Client: Which surface of the target does this nanobody cover?

Consultant: A patch of helices and adjoining loops on a Corynebacterium helix-turn-helix protein. Every structure and binding outcome here is computed, not measured.

Client: The target sequence is: MAGHPRRKPDTYGLEIAAQMRSVLAAHNLRQRRVAELTSISTSQLSQYFRGEKSPTVDEFIEICIAMDIPPQEVFTKAIETVAARHRQIPGVEAYGATQRMMTGRS

The starting nanobody is: QVQLQESGGGLVQPGGSLRLSCIASGRTSSISQMGWFRQVPGKERTFVSGILLKDDFTYYVNSVKGRFTISRDRAKNTVYLQMNSLKPEDTAVYYCAARERGEPWSYWGQGTQVTVSS

Here is the predicted structure of the unmutated complex.
Amino acid sequence: MAGHPRRKPDTYGLEIAAQMRSVLAAHNLRQRRVAELTSISTSQLSQYFRGEKSPTVDEFIEICIAMDIPPQEVFTKAIETVAARHRQIPGVEAYGATQRMMTGRS
Amino acid sequence: QVQLQESGGGLVQPGGSLRLSCIASGRTSSISQMGWFRQVPGKERTFVSGILLKDDFTYYVNSVKGRFTISRDRAKNTVYLQMNSLKPEDTAVYYCAARERGEPWSYWGQGTQVTVSS
């Protein structure tokens, strides 16, 4: 069973990858530098940052330490971001629907 | 330039405790993590514990988990290593270390000897 692929990331895995990419940008880090500070290969890190594979929990923590960000901050931000996408924002959806009705396309 | 000054090493019996301190001075605003390494003569320096200064997230090598606690005093730019339940294998020179964001550990203290013997 050599080379058996991991499950592909879904909602939270994809958002964790996005948050990790955001940390790279905010901290002005290149993935190669992160690889030098971890036990994880550049190839594997690239897959993690692109959201093509999920890191293990231990790998996730190691990456966060290398990027100088507390792991709980990345995890919490990812959960909050997914939750915020699903919240209805009163007025915004109504305004969009009203705009379409007001423009009155026959 | 960051300078690190350690204190608190000494001789203790097995099962005893010591608390190491490390004061950081100079251009410390760029320091993202501080930590402790240790070195036995004839061997390479090895990681013991670290702390992320942004949020005080702490991490440890497995052999010291539950026995050692890293902490810091933000007002004093000081990091501590509380070492409890000391064992003879903890005998080493302990170094305070610091790193800037995205960099290897590049600032080092002078080292302080910890000796655990009956």
């Amino acid at each position: 069973m050599a080379g058996h692929p991991r499950r592909k990331p879904d909602t939270y895995g994809l958002e964790i990858a996005a948050q990790m990419r955001s940390v790279l940008a905010a901290h002005n880090l290149r993935q190669r530098r992160v690889a030098e500070l971890t036990s994880i290969s550049t190839s594997q890190l690239s897959q993690y940052f692109r959201g093509e594979k999920s890191p293990t929990v231990d790998e996730f923590i190691e990456i966060c330490i290398a990027m100088d960000i507390p792991p709980q901050e990345v995890f919490t931000k990812a959960i909050e971001t997914v939750a915020a996408r699903h919240r209805q924002i009163p007025g915004v959806e109504a305004y969009g629907a009203t705009q379409r009705m007001m423009t009155g396309r026959s | 330039q960051v300078q690190l000054q350690e204190s608190g090493g000494g001789l203790v019996q097995p099962g005893g405790s010591l608390r190491l301190s490390c004061i950081a001075s100079g251009r410390t605003s760029s320091i993202s993590q501080m930590g402790w390494f240790r070195q036995v003569p004839g061997k390479e320096r090895t990681f013991v514990s670290g702390i992320l200064l942004k949020d005080d997230f702490t991490y440890y090598v497995n052999s010291v988990k539950g026995r050692f606690t890293i902490s810091r005093d933000r007002a004093k730019n000081t990091v501590y290593l509380q070492m409890n339940s000391l064992k003879p294998e903890d005998t080493a020179v302990y170094y305070c270390a610091a790193r800037e964001r995205g960099e290897p550990w590049s600032y080092w203290g002078q080292g302080t000897q910890v000796t655990v013997s009956s």

Consultant: Numbering runs sequentially along each chain, not by an antibody scheme. Each mutant is built on the best design so far, the incumbent, and compared with it.

Client: Would Ser32Met/Pro104Phe be a stronger or weaker candidate?

Consultant: Far weaker, by prediction. In CDR1, Ser32 hydrogen-bonds to target Asp68; in CDR3, Pro104 grazes target Arg33 and Leu37. The mutant has no reliable pose. Methionine cannot replace the hydroxyl, though phenylalanine's bulk could also be responsible.

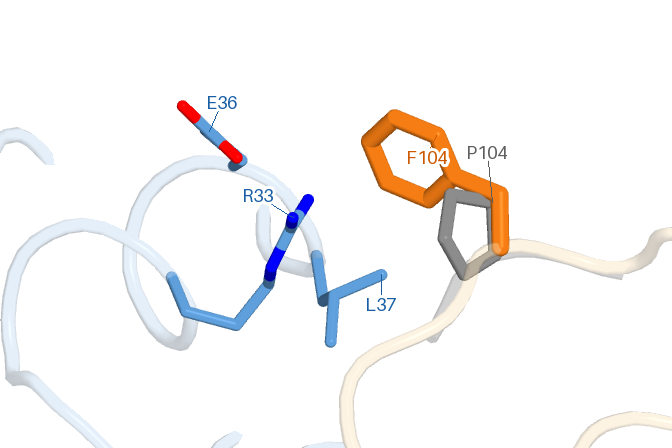
Pro104Phe beside target Arg33, Glu36 and Leu37, with the old side chain gray, the new orange and target residues blue. Here and below, any dashes link polar atoms that lie close in one sampled model; the discussion ignores those that don't recur across predictions.

Client: Would you keep Asp55Ser or drop it?

Consultant: Keep it as the new incumbent; predicted binding improves. Either CDR2 residue rests on target Pro70. Binder Phe57 now reaches target Gln72 and binder Arg101 pairs with target Asp68, while binder Lys54 loses its salt bridge to target Glu73. A small neutral side chain may let the loops settle better.

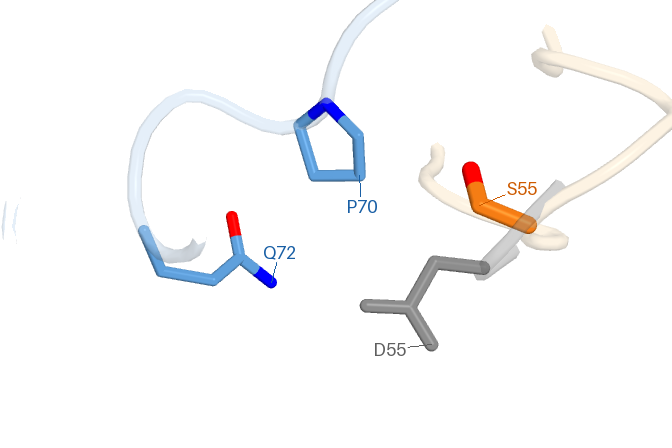
Asp55Ser with target Pro70 and Gln72.

Client: Does Leu52Asn/Glu103Arg retain, exceed or fall short of the incumbent's binding?

Consultant: It falls far short in the model, with no convincing pose. Leu52 in CDR2 lies against target Asp68, Ile69 and Pro70, and Glu103 in CDR3 sits near target Arg33. Lost hydrophobic packing or repulsion between arginines could explain it.

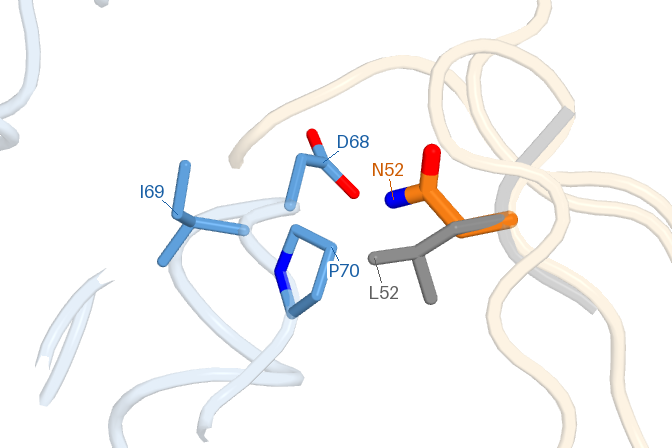
Leu52Asn with target Asp68, Ile69 and Pro70.

Client: Does Gly102Ala push affinity up or down?

Consultant: Sharply down, as computed. This CDR3 position keeps its backbone hydrogen bond to target Arg33, adds one to Asp68 and touches Leu29. However, binder Arg101 loses its salt bridge to target Asp68. Perhaps even a methyl group shifts the loop unfavorably.

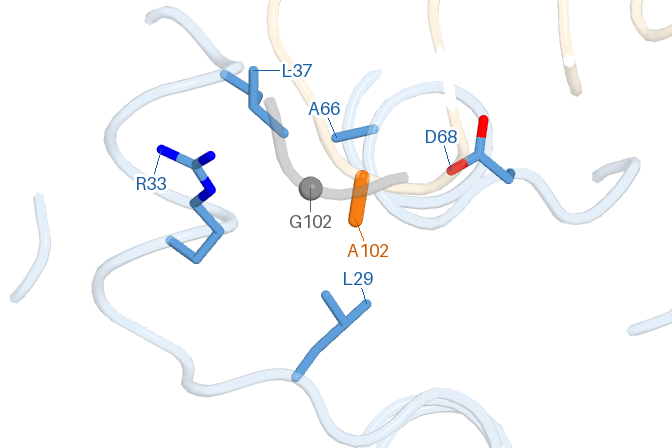
Gly102Ala with target Leu29, Arg33, Leu37 and Asp68.

Client: With Arg99Ile, does the binder hold on any differently?

Consultant: Yes, it is predicted to lose much of its hold. Arg99 in CDR3 leans on target Leu37, yet hydrophobic isoleucine yields no dependable pose. Arginine's reach or charge presumably matters beyond that contact.

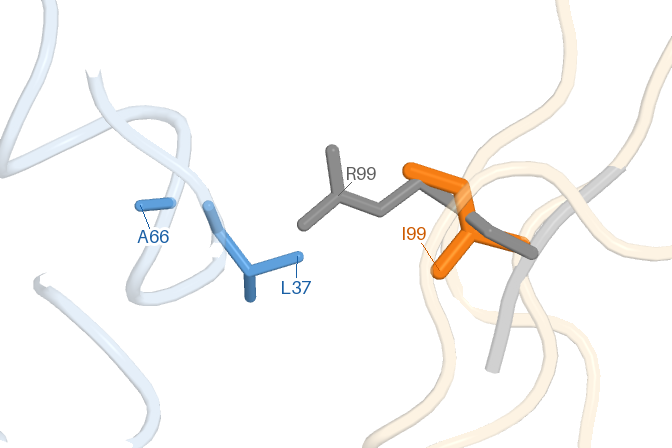
Arg99Ile with target Leu37 and Ala66.

Client: Does Gly102Lys make it less sticky?

Consultant: Yes, much less, the model suggests. Glycine's backbone bonds to target Arg33, whereas the lysine mutant cannot be placed with confidence. As with alanine, a side chain may disturb the loop, and this one also shares that arginine's charge.

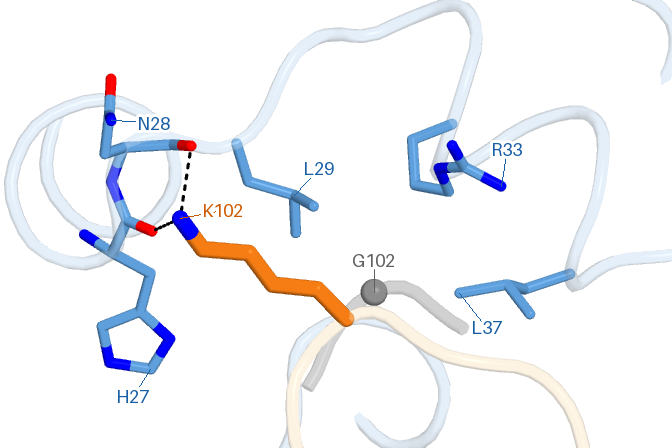
Gly102Lys with target His27, Leu29 and Arg33.

Client: Is Leu52Gln/Tyr59Trp a stronger or weaker candidate?

Consultant: Much weaker, the prediction says, and its pose is uncertain. Glutamine puts a polar amide where leucine covers target Ile69 and Pro70. Tryptophan enlarges the CDR2 ring resting on target Ile65. Either could spoil the fit.

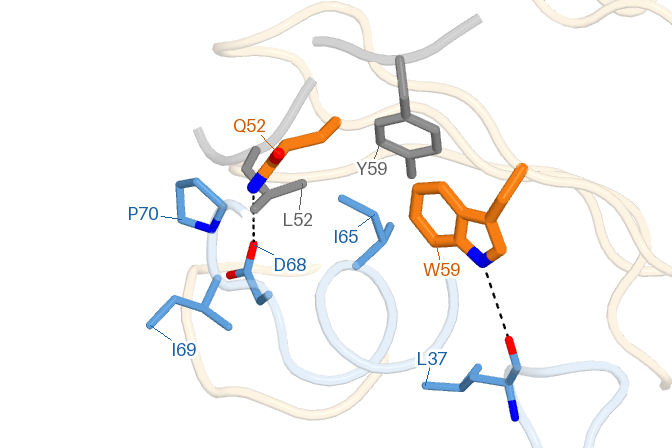
Leu52Gln/Tyr59Trp with target Ile65, Asp68, Ile69 and Pro70.

Client: Keep or drop Leu52Gly/Phe57Leu?

Consultant: Drop it; modelled binding suffers badly, and no clear pose emerges. Glycine removes the side chain lying on target Ile69 and Pro70, while leucine replaces a CDR2 ring spanning target Ile65, Pro70, Pro71 and Gln72. Together they probably leave this largely nonpolar patch poorly covered.

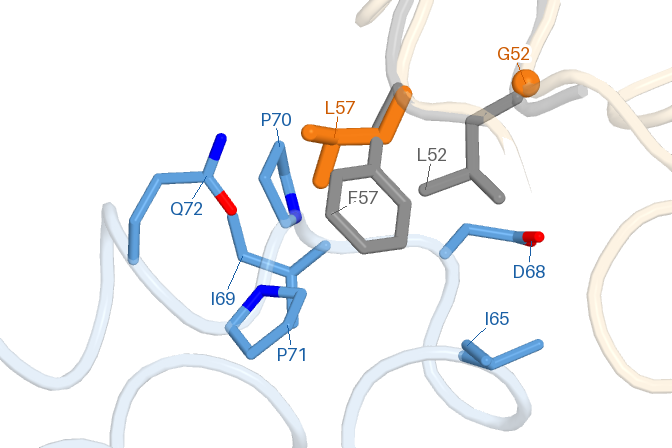
Leu52Gly/Phe57Leu with target Ile65, Ile69, Pro70 and Pro71.

Client: Does Ser32Thr/Pro104Arg match, exceed or fall short of the incumbent?

Consultant: It exceeds it in predicted binding and takes its place. Threonine keeps the hydrogen bond to target Asp68 and adds packing there. Arg104 gives up proline's contact with target Leu37 and approaches the like-charged target Arg33. Threonine's snugger fit may outweigh that repulsion, but neither substitution is tested alone.

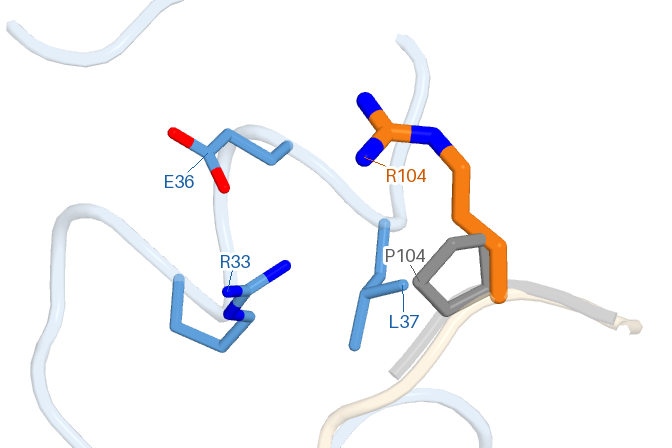
Pro104Arg with target Arg33, Glu36 and Leu37.

Client: Does Thr32Ile/Ser55Gly move affinity up or down?

Consultant: Far down, by prediction, with no trustworthy pose. Isoleucine is branched like threonine but has no hydroxyl for target Asp68, and glycine removes serine's side chain beside target Pro70. Either loss might be responsible.

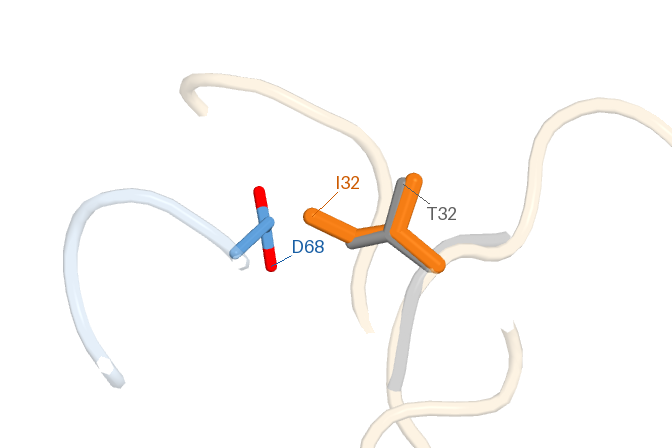
Thr32Ile with target Asp68.

Client: If we swap in Glu103Val/Arg104Leu, does the hold change?

Consultant: Yes, the computed hold weakens greatly, and the placement becomes unreliable. Glu103 only brushes target Arg33 and Leu37, and Arg104 sits near Arg33's positive charge, so the contacts explain little. This stretch of CDR3 may prefer polar residues.

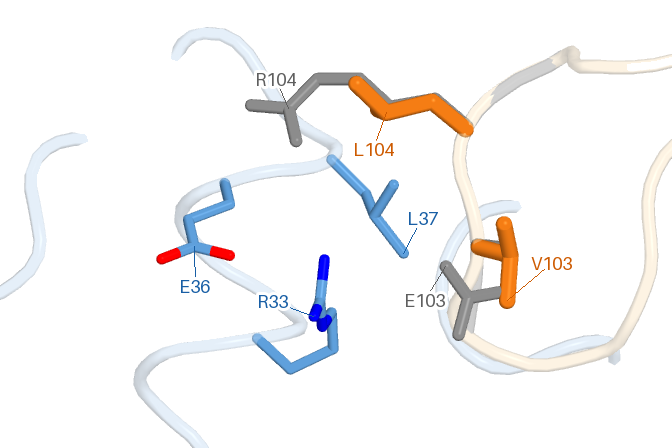
Glu103Val/Arg104Leu with target Arg33, Glu36 and Leu37.

Client: Is Gln33Asn/Phe57Tyr less sticky?

Consultant: Yes, it is expected to be far less so, and lacks a settled pose. Binder Gln33 in CDR1 hydrogen-bonds to target Asp68 and the Ile65 backbone; shorter asparagine may not reach. Tyrosine adds a hydroxyl to the ring against target Pro70 and Pro71, which could also interfere.

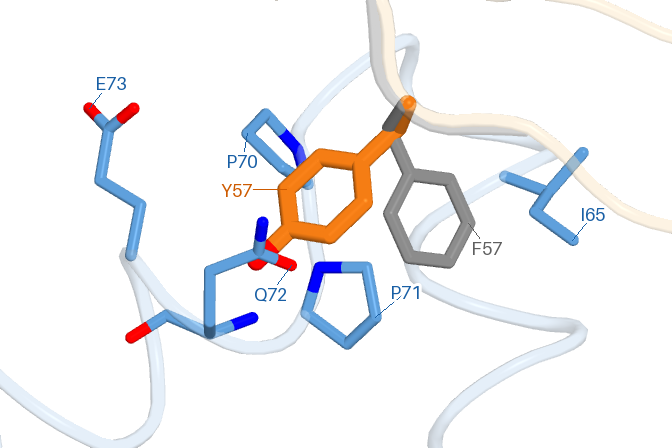
Phe57Tyr with target Ile65, Pro70, Pro71 and Gln72.

Client: Would Lys54Asp/Trp105Phe be stronger or weaker?

Consultant: Stronger, the model indicates, so it becomes the incumbent. Neither position, in CDR2 and CDR3 respectively, steadily touches the target before or after. Elsewhere, binder Arg99 gains a salt bridge to target Asp68, and binder Arg104 no longer crowds target Arg33. The benefit seems indirect, perhaps through loop positioning, and cannot be assigned to either substitution.

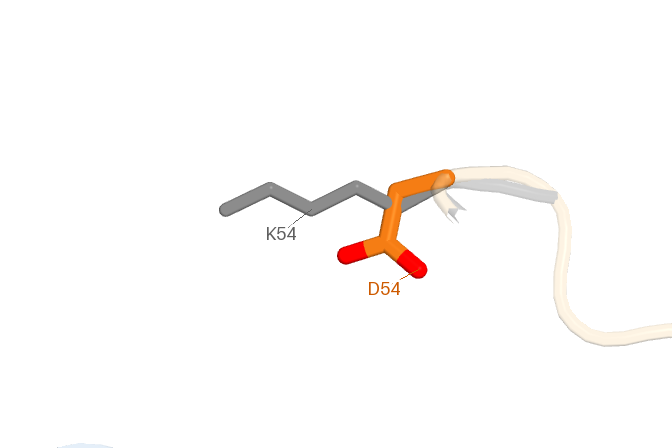
Lys54Asp, with no target residue close enough to draw.

Client: Would you keep Tyr59Phe/Arg101Asn?

Consultant: Drop it; predicted binding suffers heavily, with no credible pose. Phenylalanine preserves the ring that meets target Ile65 but lacks the hydroxyl. Arg101 in CDR3 lies against target His27 and pairs with Asp68, which short, neutral asparagine cannot replicate. That seems the likelier cause, though it is not isolated.

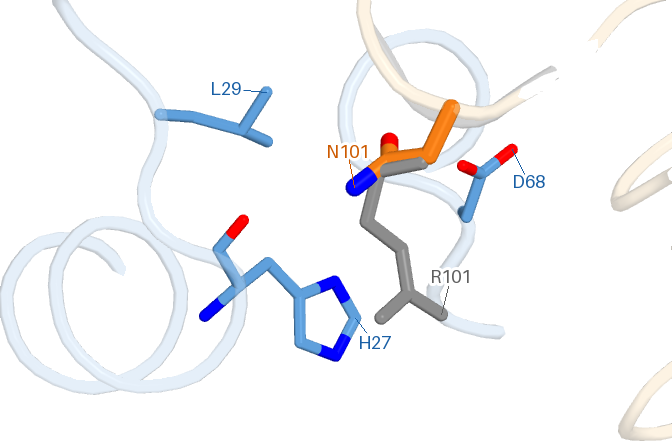
Arg101Asn with target His27, Leu29 and Asp68.

Client: Does Arg99Asn/Arg101Phe retain, exceed or fall short of the incumbent's binding?

Consultant: It falls far short, as modelled, and finds no firm placement. Both arginines form salt bridges with target Asp68, and Arg99 also hydrogen-bonds to the target's Ala66 backbone. Neutral replacements probably leave that carboxylate poorly compensated.

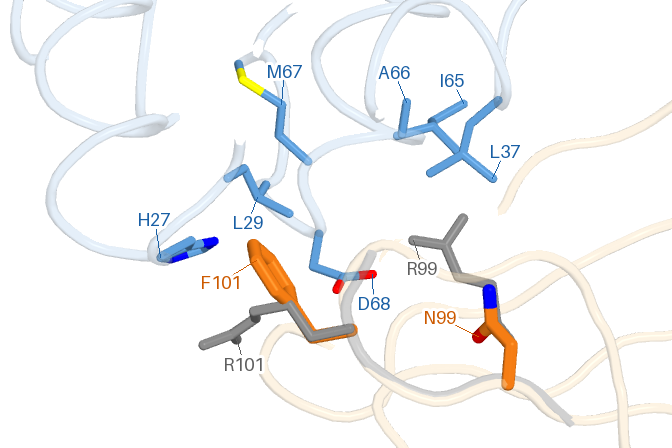
Arg99Asn/Arg101Phe with target His27, Ala66 and Asp68.

Client: And Arg99Gln alone: affinity up or down?

Consultant: Steeply down in the prediction, with the pose in doubt. Glutamine could in principle hydrogen-bond to the target's Ala66 backbone, but it cannot form a salt bridge with Asp68. With the isoleucine result, this suggests the position needs arginine's length, charge or both.

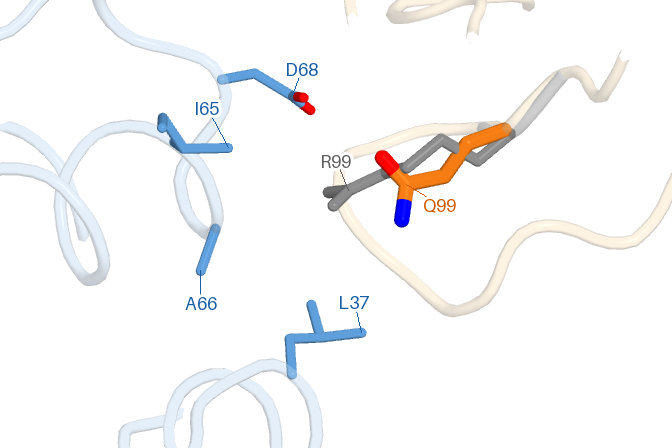
Arg99Gln with target Ile65, Ala66 and Asp68.

Client: Does Arg101Leu/Gly102Thr hold on any differently?

Consultant: Yes, far more weakly, as computed. Leucine touches target His27 and Asp68 without a salt bridge, and threonine keeps the backbone bond to target Arg33. Binder Thr32 and Arg99 also lose their polar links to Asp68, and binder Glu103 its salt bridge to Arg33. Packing apparently cannot replace that network, though either substitution could be disrupting it.

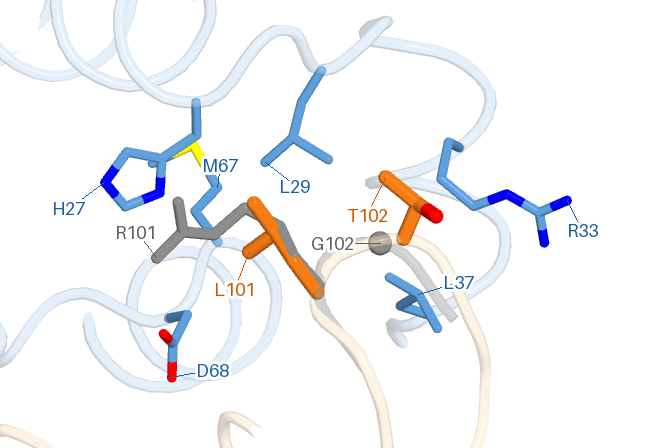
Arg101Leu/Gly102Thr with target His27, Leu29, Arg33 and Asp68.

Client: Which design is best overall?

Consultant: The one carrying Ser32Thr/Lys54Asp/Asp55Ser/Pro104Arg/Trp105Phe, predicted to bind far better than the start, with a confidently modelled interface. Its sequence is: QVQLQESGGGLVQPGGSLRLSCIASGRTSSITQMGWFRQVPGKERTFVSGILLDSDFTYYVNSVKGRFTISRDRAKNTVYLQMNSLKPEDTAVYYCAARERGERFSYWGQGTQVTVSS

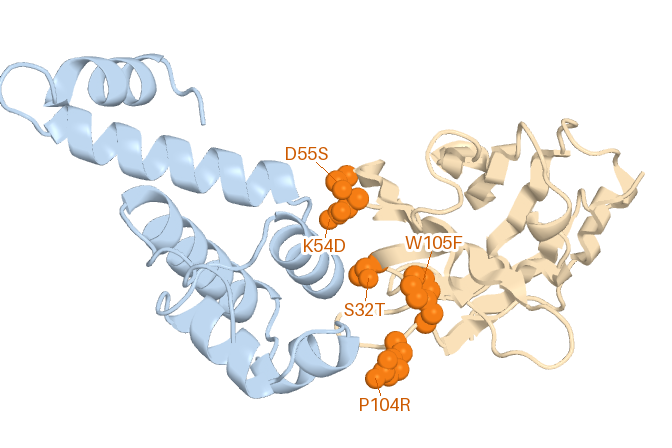
The final complex, with the target pale blue, the binder pale orange and side chains differing from the start as orange spheres.

Client: So what does this target want from a binder?

Consultant: The predictions favor surrounding target Asp68 with hydrogen-bond donors, binder Thr32 and Gln33, and with long positive side chains, Arg99 and Arg101. They favor covering target Ile65 and Ile69 through Pro71 with the binder's hydrophobic Leu52 and aromatic Phe57 and Tyr59, alongside a small, neutral Ser55. Near target Arg33, they favor binder Gly102 for its backbone bond and Glu103 for a salt bridge, while binder Arg104 reaches the target's Glu36 backbone.

They disfavor replacing either central arginine with a neutral residue, or adding a side chain at binder position 102. Losing the hydroxyl at 32 or the leucine at 52 also looks risky, although that evidence comes only from paired substitutions.